# Substitutions in a nanobody designed against a Streptomyces acyl carrier protein

Target, an acyl carrier protein from Streptomyces: MNSAPLKAWIVQQFVPDITPAELDDDYDLIDSGLVDSLRLLRLIAWVCDANGIPPGEVQLTPDNFRSVNAIQAFVESAAAPHNSSKRDTK

Starting nanobody, numbered sequentially along the chain: QVQLVESGGGLVQAGGSLRLSCAASRRLVIFRAVAWFRQAPGKEREFVAKIRIANGKKTYGDSVKGRFTISRDNAEYLVYLQMDSLKPEDTAVYYCAARKNKSPEIVTDEKTYWGQGTQVTVSS

This is the structural model for those sequences.
Amino acid sequence: MNSAPLKAWIVQQFVPDITPAELDDDYDLIDSGLVDSLRLLRLIAWVCDANGIPPGEVQLTPDNFRSVNAIQAFVESAAAPHNSSKRDTK
Amino acid sequence: QVQLVESGGGLVQAGGSLRLSCAASRRLVIFRAVAWFRQAPGKEREFVAKIRIANGKKTYGDSVKGRFTISRDNAEYLVYLQMDSLKPEDTAVYYCAARKNKSPEIVTDEKTYWGQGTQVTVSS
């Protein structure tokens, strides 16, 4: 939902010498080398836990975690199927 | 509080190569883009090359396309300009420039950080 907690966590965990505002929302976390395979597992775990997303119910691909923007889109898609996507509630 | 320092300039014969470095005092991740410009005596500053930090997209001026290569190291503080097949008309002071994230593209204004410049001289 809000990218601020996500950016704060990424910065605190992986690059604590910058501010969250200094991380571009489309910065490629993976191709830049900031997030390697171990860091990716930690990022996935935190995102799913923080947003109440069961890991077995969604597709957990690296592309969904490539940037803050990608993670936001993933969370909005995964967290909303029975609540937010119900603009046309039965 | 961002500082940029260029190095690697010098005198080289036509057809030769040089590699310029731009050292930033902050991690590259904070920048939207880093670019190289050059200015020869009596001429306007000319765009040379740019790299967008978020995705590594590279853009070159027409006069250097195919001869110069910009690159970066996001785990470090360095942007490079590899200059091959140098010509006398490449003689100039080369400047590194950067803007922080959320800033638009590199432009000449008070929000752009500039290095001091490094001289490149290509003799015929």
């Amino acid at each position: 939902m809000n990218s601020a907690p996500l950016k704060a966590w990424i910065v605190q965990q992986f690059v604590p010498d910058i501010t969250p505002a200094e991380l571009d929302d489309d910065y490629d976390l993976i191709d830049s080398g900031l997030v390697d395979s171990l860091r990716l597992l930690r990022l996935i775990a935190w995102v799913c836990d923080a947003n109440g997303i069961p890991p077995g119910e969604v597709q957990l691909t690296p592309d969904n975690f490539r940037s803050v923007n990608a993670i936001q889109a993933f969370v909005e898609s995964a967290a909303a199927p029975h609540n937010s996507s119900k603009r046309d509630t039965k | 509080q961002v500082q940029l320092v260029e190095s690697g300039g010098g005198l080289v014969q036509a057809g030769g190569s040089l590699r310029l470095s731009c050292a930033a005092s902050r991690r590259l991740v904070i920048f939207r883009a880093v670019a190289w410009f050059r200015q020869a005596p009596g001429k306007e500053r000319e765009f040379v090359a740019k790299i967008r930090i978020a995705n590594g997209k590279k853009t070159y001026g027409d006069s250097v396309k195919g001869r110069f290569t910009i690159s970066r190291d996001n785990a470090e503080y360095l942007v490079y300009l590899q200059m091959d097949s140098l010509k006398p008309e490449d003689t100039a002071v080369y400047y590194c420039a950067a803007r922080k994230n959320k800033s638009p593209e590199i432009v000449t204004d008070e929000k752009t950080y500039w290095g001091q410049g490094t001289q490149v001289t290509v003799s015929s």

All structures and binding changes here are computational predictions, not laboratory measurements.

## Trial 1: tyrosine in place of Arg26, threonine in place of Asn101, arginine in place of Lys102

In the starting design, the first reference, Arg26 of CDR1 forms a salt bridge with target Glu22. In CDR3, Asn101 hydrogen-bonds to that glutamate's backbone and rests against target Glu22 and Asp24, while Lys102 grazes target Ala21.

Carrying these substitutions, the modelled complex appears far less stable than the reference. The binder has no reliable placement. Disturbing two partners of Glu22 is a plausible cause, though the three effects cannot be separated.

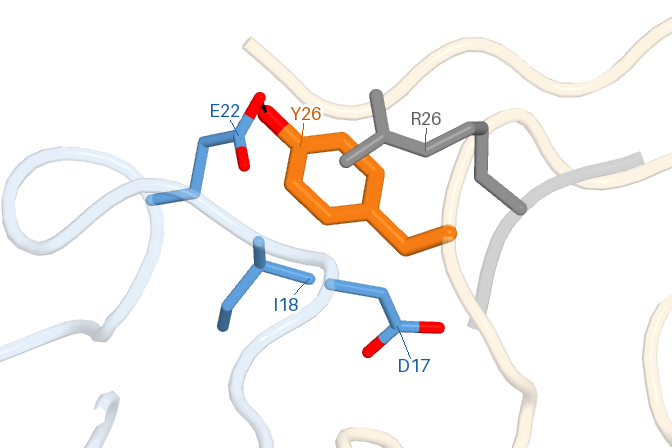
Tyrosine in place of Arg26 near target Asp17, Ile18 and Glu22, with the old side chain gray, the new one orange and target residues blue. Here and below, any dashes link polar atoms that lie close in one sampled model; a bond that most other predictions lack is treated as absent in the text.

## Trial 2: phenylalanine in place of Arg32

Binder Arg32, in CDR1, forms a salt bridge with target Asp24.

Introduced into the binder, phenylalanine lowers the predicted affinity. The ring only brushes Asp24. Binder Arg52 switches its salt bridge from target Asp26 to Asp24, and binder Arg27 and Asn101 stop packing against target Asp17 and Asp24, respectively. An uncharged ring probably suits this acidic patch poorly.

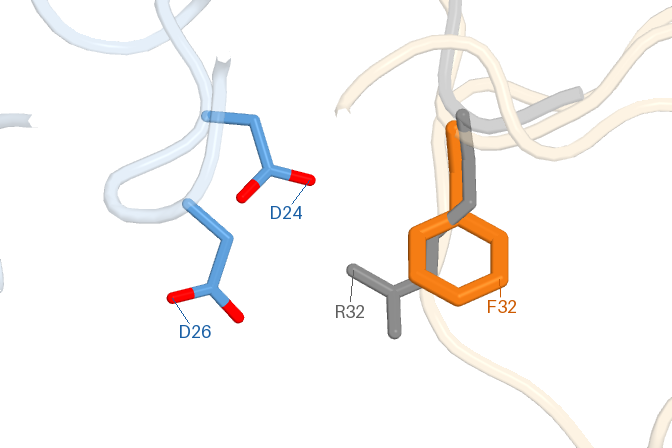
Phenylalanine in place of Arg32, with target Asp24 and Asp26.

## Trial 3: lysine in place of Ala54, tyrosine in place of Asn101, histidine in place of Lys102

Binder Ala54, in CDR2, lies against target Asp26 and shares a backbone hydrogen bond with target Asp28. Binder Asn101 contacts target Glu22 and Asp24, and Lys102 skims target Ala21.

This variant loses much of its predicted affinity and finds no dependable binding position. Larger side chains at 54 and 101 may crowd the interface, but none is isolated here.

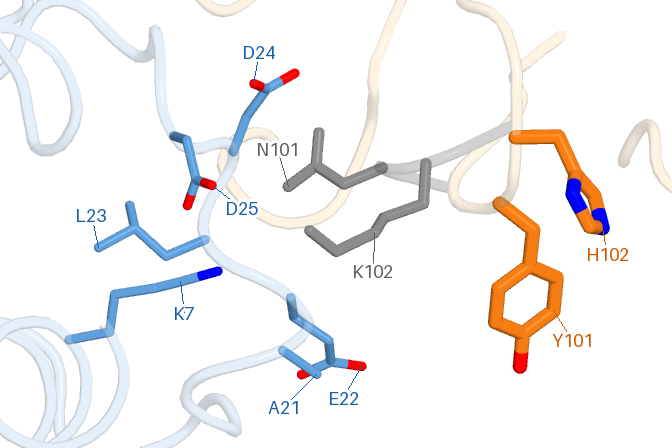
Tyrosine in place of Asn101 and histidine in place of Lys102, laid onto the earlier design's pose near target Ala21, Glu22 and Asp24.

## Trial 4: tyrosine in place of Asn101

This substitution now comes alone, removing the binder amide that hydrogen-bonds to the backbone of target Glu22.

The mutant is predicted to be strongly affinity-reducing, and its placement is uncertain. Tyrosine alone could therefore account for trial 3. Asparagine's length and amide probably fit the backbone in a way that neither a long ring nor the shorter threonine of trial 1 reproduces.

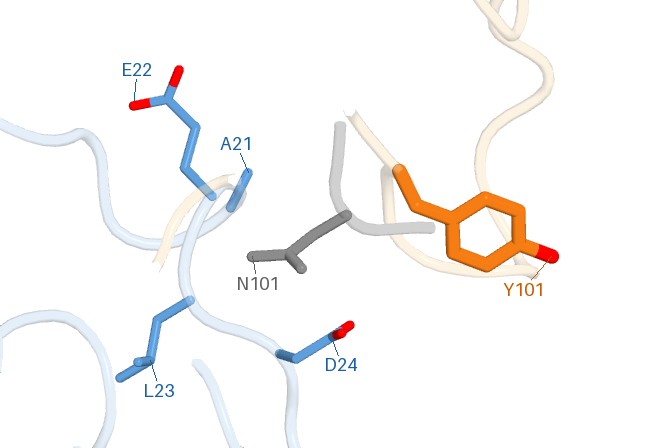
Tyrosine in place of Asn101, beside target Ala21, Glu22, Leu23 and Asp24.

## Trial 5: lysine in place of Arg32

The reference's arginine pairs with target Asp24.

With lysine on the binder, predicted binding is up, and this variant becomes the reference. The salt bridge persists, so the contacts alone do not explain the gain. Lysine keeps the charge that phenylalanine lacks, and its smaller tip may fit more easily.

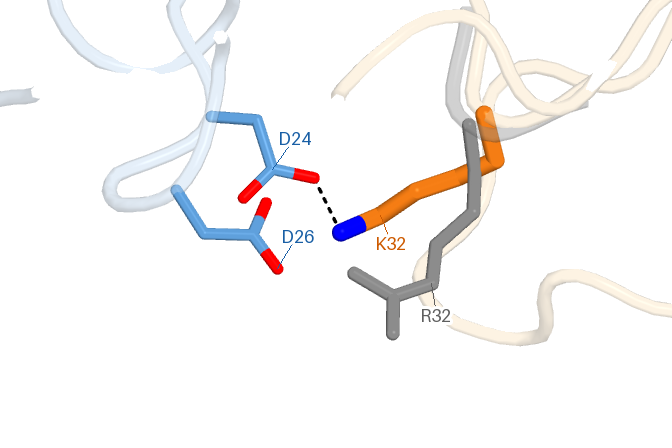
Lysine in place of Arg32, with target Asp24 and Asp26.

## Trial 6: asparagine in place of Lys32, phenylalanine in place of Ile53, histidine in place of Lys100

Binder Lys32 and Lys100 (CDR3) form salt bridges with target Asp24 and Glu22, respectively. Binder Ile53, in CDR2, leans on target Tyr27.

What follows from these changes is a severe predicted impairment of binding, with no trustworthy pose. Asparagine is neutral and histidine mostly so, which likely costs both salt bridges. The new ring may also contribute.

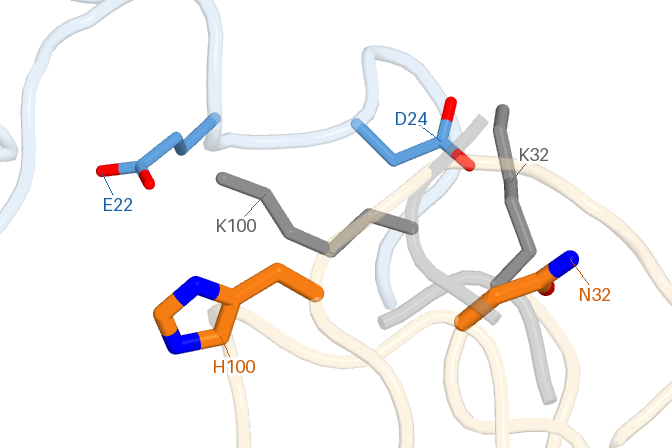
Histidine in place of Lys100 and asparagine in place of Lys32, with target Glu22 and Asp24.

## Trial 7: lysine in place of Arg52, phenylalanine in place of Ile53

In this reference, binder Arg52 has no lasting target contact, while Ile53 sits against target Tyr27.

With both substitutions, the computed complex looks much less stable, and its arrangement is unresolved. Phenylalanine is the likelier cause, since it alters an existing contact, but it is not tested alone.

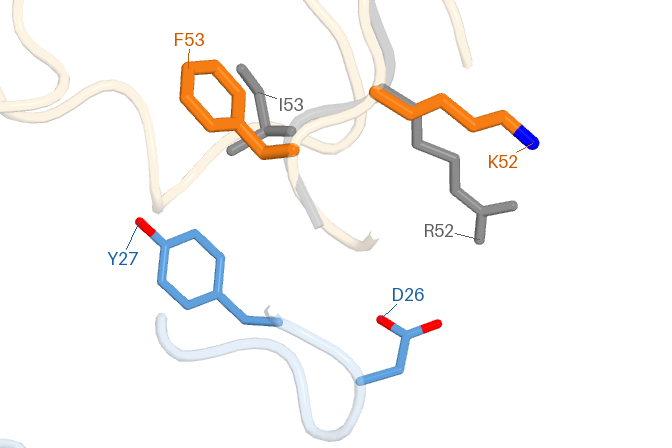
Phenylalanine in place of Ile53 and lysine in place of Arg52, laid onto the earlier design's pose near target Asp26 and Tyr27.

## Trial 8: histidine in place of Ala54

Binder Ala54 now engages the target only through its backbone hydrogen bond with Asp28.

Histidine gives a compromised predicted affinity. Yet it keeps that bond and adds packing against target Asp26 and Tyr27, while binder Tyr77 gains a hydrogen bond to target Asp17. These extra contacts do not explain the decline. Possibly the ring is too bulky beside a close approach of the two backbones.

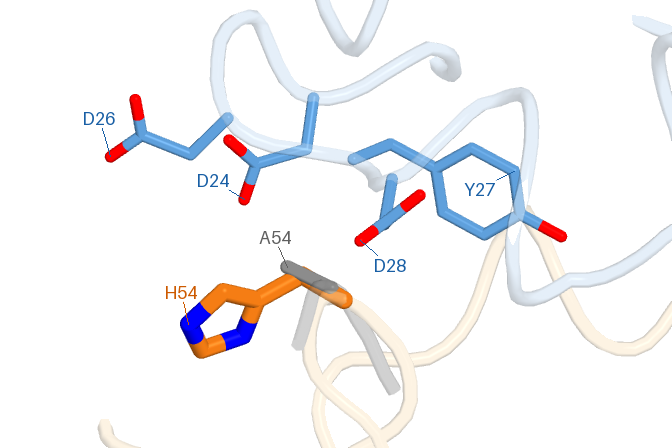
Histidine in place of Ala54, among target Asp24, Asp26, Tyr27 and Asp28.

## Trial 9: arginine in place of Ile53

The binder's isoleucine offers a branched, nonpolar surface to target Tyr27.

The arginine variant suffers a large predicted loss of affinity and cannot be placed with confidence. Despite the acidic surroundings, this spot appears to favor isoleucine's compact shape over a long, charged side chain.

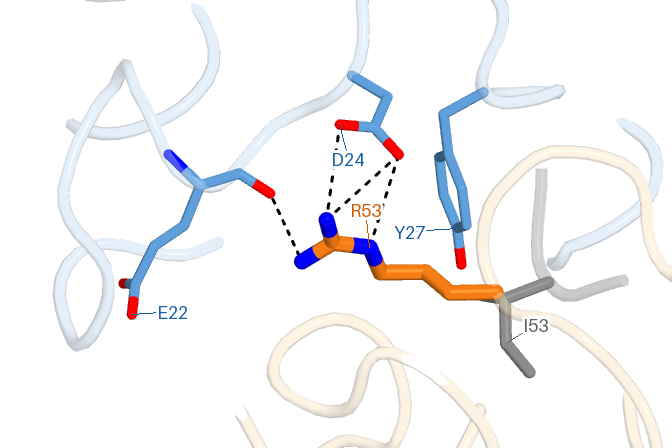
Arginine in place of Ile53, near target Glu22, Asp24 and Tyr27.

## Trial 10: asparagine in place of Arg27, threonine in place of Val29, leucine in place of Ile30

All three binder residues lie in CDR1. Arg27 rests along target Val15 and Asp17 and forms a salt bridge with the latter. Val29 contacts target Ile18 and Tyr27, and Ile30 contacts target Ile18 and Glu22.

The prediction classes this mutant as sharply affinity-reducing, with no settled pose. Losing a charge, putting a hydroxyl into a nonpolar contact and moving a side-chain branch could each matter.

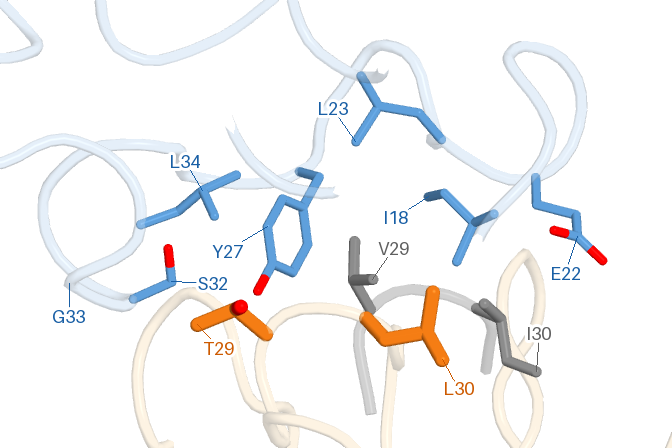
Threonine in place of Val29 and leucine in place of Ile30, near target Ile18, Glu22, Leu23 and Tyr27.

## Trial 11: leucine in place of Val29, serine in place of Ala54

Binder Val29 touches target Ile18 and Tyr27, and Ala54 bonds backbone to backbone with target Asp28.

Predicted binding rises, and both substitutions enter the new reference. Leu29 keeps the same partners, perhaps filling the space between them better. Ser54 preserves the backbone bond and adds contact with target Asp26 while staying small. Either or both may be responsible.

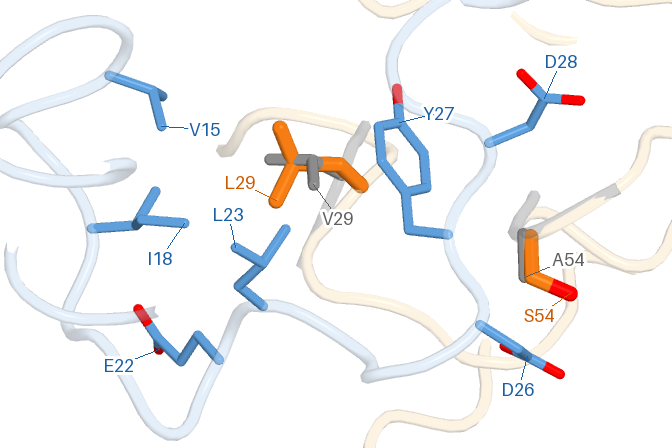
Leucine in place of Val29 and serine in place of Ala54, with target Ile18, Asp26, Tyr27 and Asp28.

## Trial 12: lysine in place of Ile30, serine in place of Lys100

Binder Ile30 lies against target Ile18 and Glu22, and Lys100 pairs with that glutamate.

The expected result is a major impairment of binding. Ser100 makes no consistent contact, although Lys30 keeps the packing and forms its own salt bridge with Glu22, and binder Arg72 gains one with target Asp31. The new bridges apparently cannot make up for losing Lys100, for placing a charge beside Ile18, or for both.

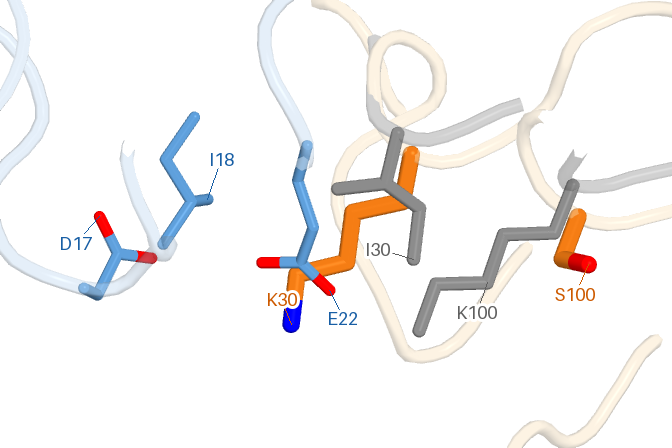
Lysine in place of Ile30 and serine in place of Lys100, with target Asp17, Ile18 and Glu22.

## Trial 13: lysine in place of Arg27, asparagine in place of Arg52

Binder Arg27 contacts target Val15 and forms a salt bridge with target Asp17. In the current reference, Arg52 pairs with target Asp26.

The modelled complex appears about as stable as the reference, which is retained. Lys27 holds Asp17 but leaves Val15, and Asn52 has no steady partner. Binder Ser54 trades packing against target Asp26 for a hydrogen bond to target Asp24, and Ile53 loses contact with target Tyr27. The Arg52 bridge seems dispensable, though the new bond may compensate.

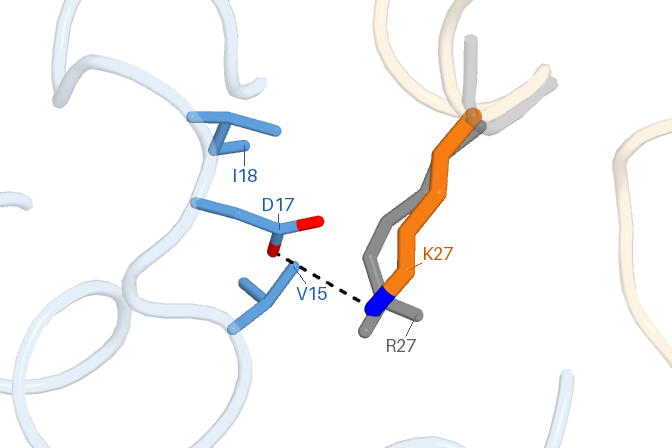
Lysine in place of Arg27, with target Val15, Asp17 and Ile18.

## Trial 14: proline in place of Ile30

The binder's isoleucine sits against target Ile18 and Glu22.

Proline greatly weakens the predicted affinity. It keeps both contacts, and binder Leu29 adds one with target Leu23, while Arg27 stops packing against target Asp17. Such small shifts hardly explain the size of the loss. Proline's constrained backbone may distort CDR1.

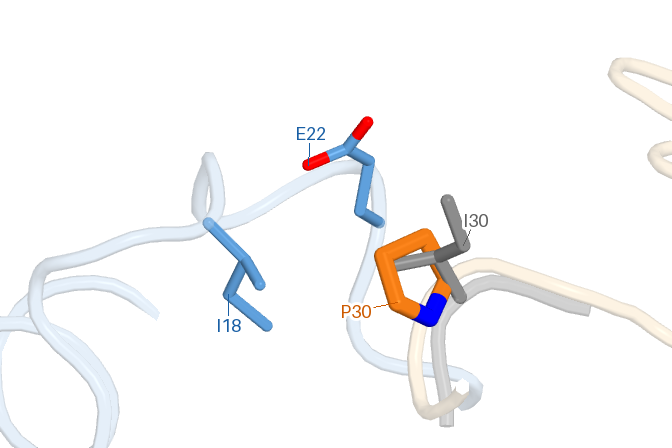
Proline in place of Ile30, with target Ile18 and Glu22.

## Trial 15: aspartate in place of Lys32, methionine in place of Ile53, threonine in place of Ser54

Binder Lys32 lies against target Asp24 in a salt bridge, Ile53 meets target Tyr27, and Ser54 contacts target Asp26 and the Asp28 backbone.

This variant is computed to lose affinity heavily, and it adopts a different pose. Met53 and Thr54 rest against target Tyr27, which binder Asp32 scarcely reaches, and the backbone bond from position 54 moves to target Asp24. Repulsion between Asp32 and the acidic patch could drive the shift, though it is not isolated.

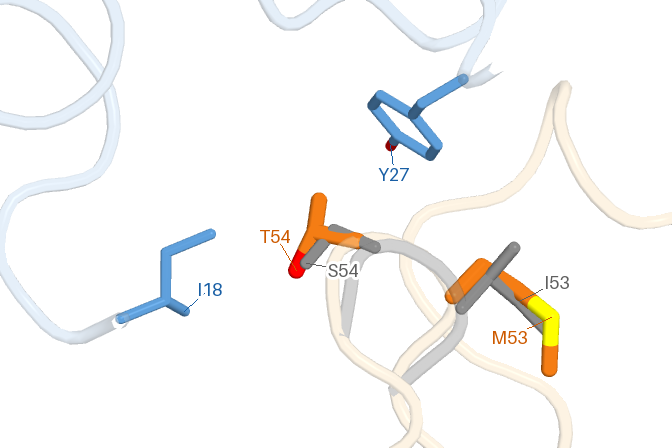
Threonine in place of Ser54 and methionine in place of Ile53, with the old binder laid onto the new pose near target Ile18 and Tyr27.

## Trial 16: lysine in place of Arg27, leucine in place of Ile53

Binder Arg27 spans target Val15 and Asp17, with a salt bridge to the aspartate, and Ile53 contacts target Tyr27.

The mutant is predicted to be strongly affinity-reducing. Lys27 touches both partners but lacks the salt bridge, and Leu53 only grazes Tyr27. Lys27 is tolerated in trial 13, which points to leucine or to the combination. That trial also loses the Tyr27 contact without penalty, so weaker packing is not the whole explanation.

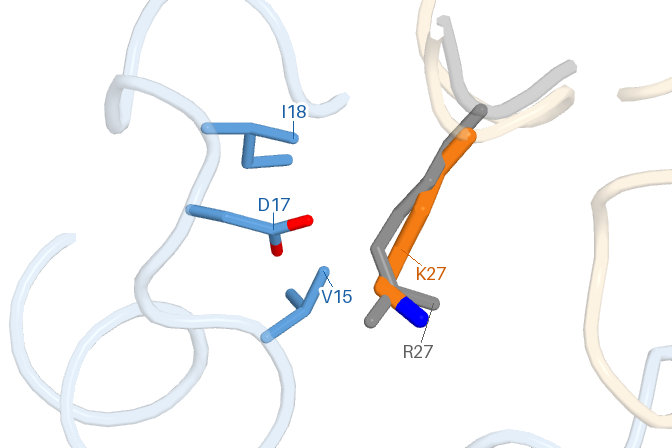
Lysine in place of Arg27, beside target Val15, Asp17 and Ile18.

## Trial 17: aspartate in place of Thr112

Binder Thr112, in CDR3, has no regular contact with the target.

Predicted binding is flat, and the reference keeps threonine. The aspartate also makes no steady contact, so its charge is probably too distant to matter.

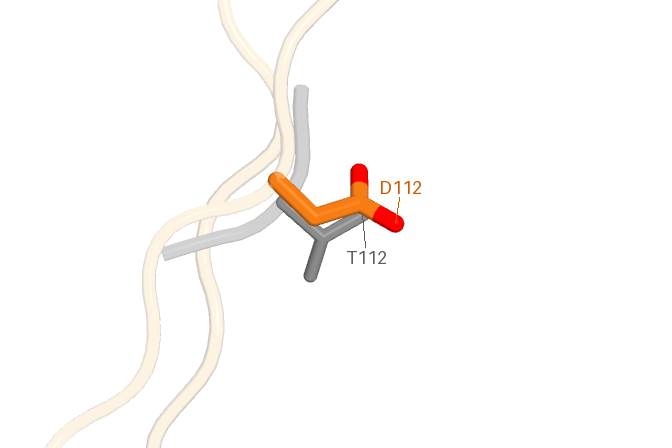
Aspartate in place of Thr112, with no target residue close enough to draw.

## Trial 18: asparagine in place of Leu29, tyrosine in place of Ile30

These binder residues both cover target Ile18, with Leu29 also reaching target Tyr27 and Ile30 reaching target Glu22.

A steep fall in predicted binding follows, and no reliable pose emerges. A polar amide and a large ring likely fit poorly where two aliphatic side chains meet the target, though their shares of the loss are unknown.

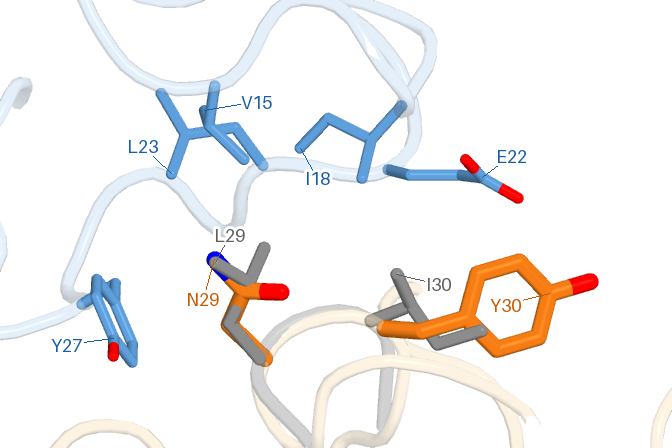
Asparagine in place of Leu29 and tyrosine in place of Ile30, laid onto the earlier design's pose near target Ile18, Glu22 and Tyr27.

## Trial 19: valine in place of Ile30, methionine in place of Val34, glutamate in place of Ile106

Binder Ile30 contacts target Ile18 and Glu22. Neither Val34 in CDR1 nor Ile106 in CDR3 consistently touches the target.

Carrying these substitutions, the modelled complex appears more stable, and all three are kept. Val30 retains both contacts, while Met34 and Glu106 have no steady target partners. The contacts do not explain the gain. Valine preserves isoleucine's branching with less bulk, but the other two could act indirectly through loop shape.

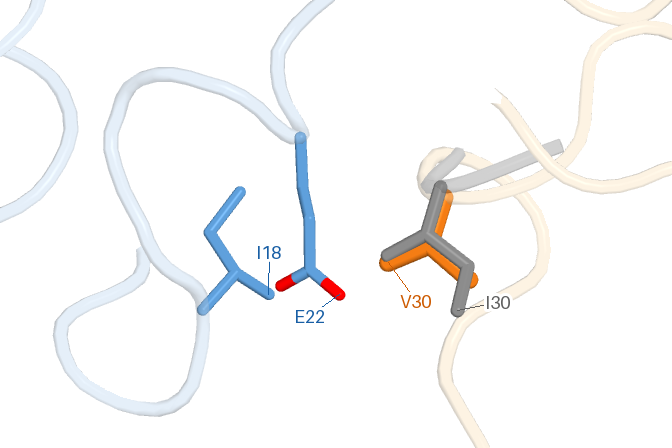
Valine in place of Ile30, with target Ile18 and Glu22.

## The overall best design

The trial 19 variant is the best: QVQLVESGGGLVQAGGSLRLSCAASRRLLVFKAMAWFRQAPGKEREFVAKIRISNGKKTYGDSVKGRFTISRDNAEYLVYLQMDSLKPEDTAVYYCAARKNKSPEEVTDEKTYWGQGTQVTVSS

It carries Leu29, Val30, Lys32, Met34, Ser54 and Glu106. Its interface is modelled with confidence, and its predicted binding is far better than that of the starting design.

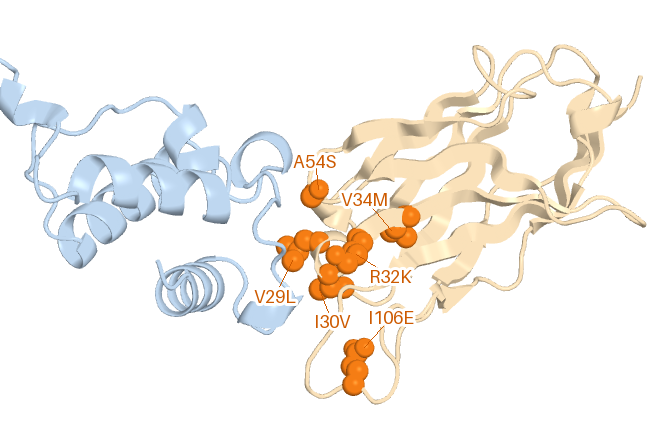
The whole final complex, with the target pale blue, the binder pale orange and side chains that differ from the start as orange spheres.

## What this target wants from a binder

The predictions favor well-placed positive charges around a small nonpolar core. Binder Arg26 and Lys100 pair with target Glu22, and Arg27 pairs with target Asp17. Binder position 32 does best with lysine, although its salt bridge to target Asp24 is not among the final design's contacts.

The core favors aliphatic side chains: binder Leu29 and Val30 against target Ile18, and Leu29 and Ile53 against target Tyr27. Every variant that replaces Ile53, even with leucine, is predicted to bind far worse, though only arginine is tested alone.

Hydrogen bonds to the target backbone complete the interface. Binder Asn101 reaches Glu22, framework Asn74 reaches Ser32, and position 54, where a small residue is favored, reaches Asp28.

The predictions argue against rings at binder positions 32, 54 and 101, proline at 30 and arginine at 53. Less directly, they discourage polar residues at 29 and the removal or reversal of charges facing the acidic surface. Added contacts alone are a poor guide, since several variants gain them while losing predicted affinity.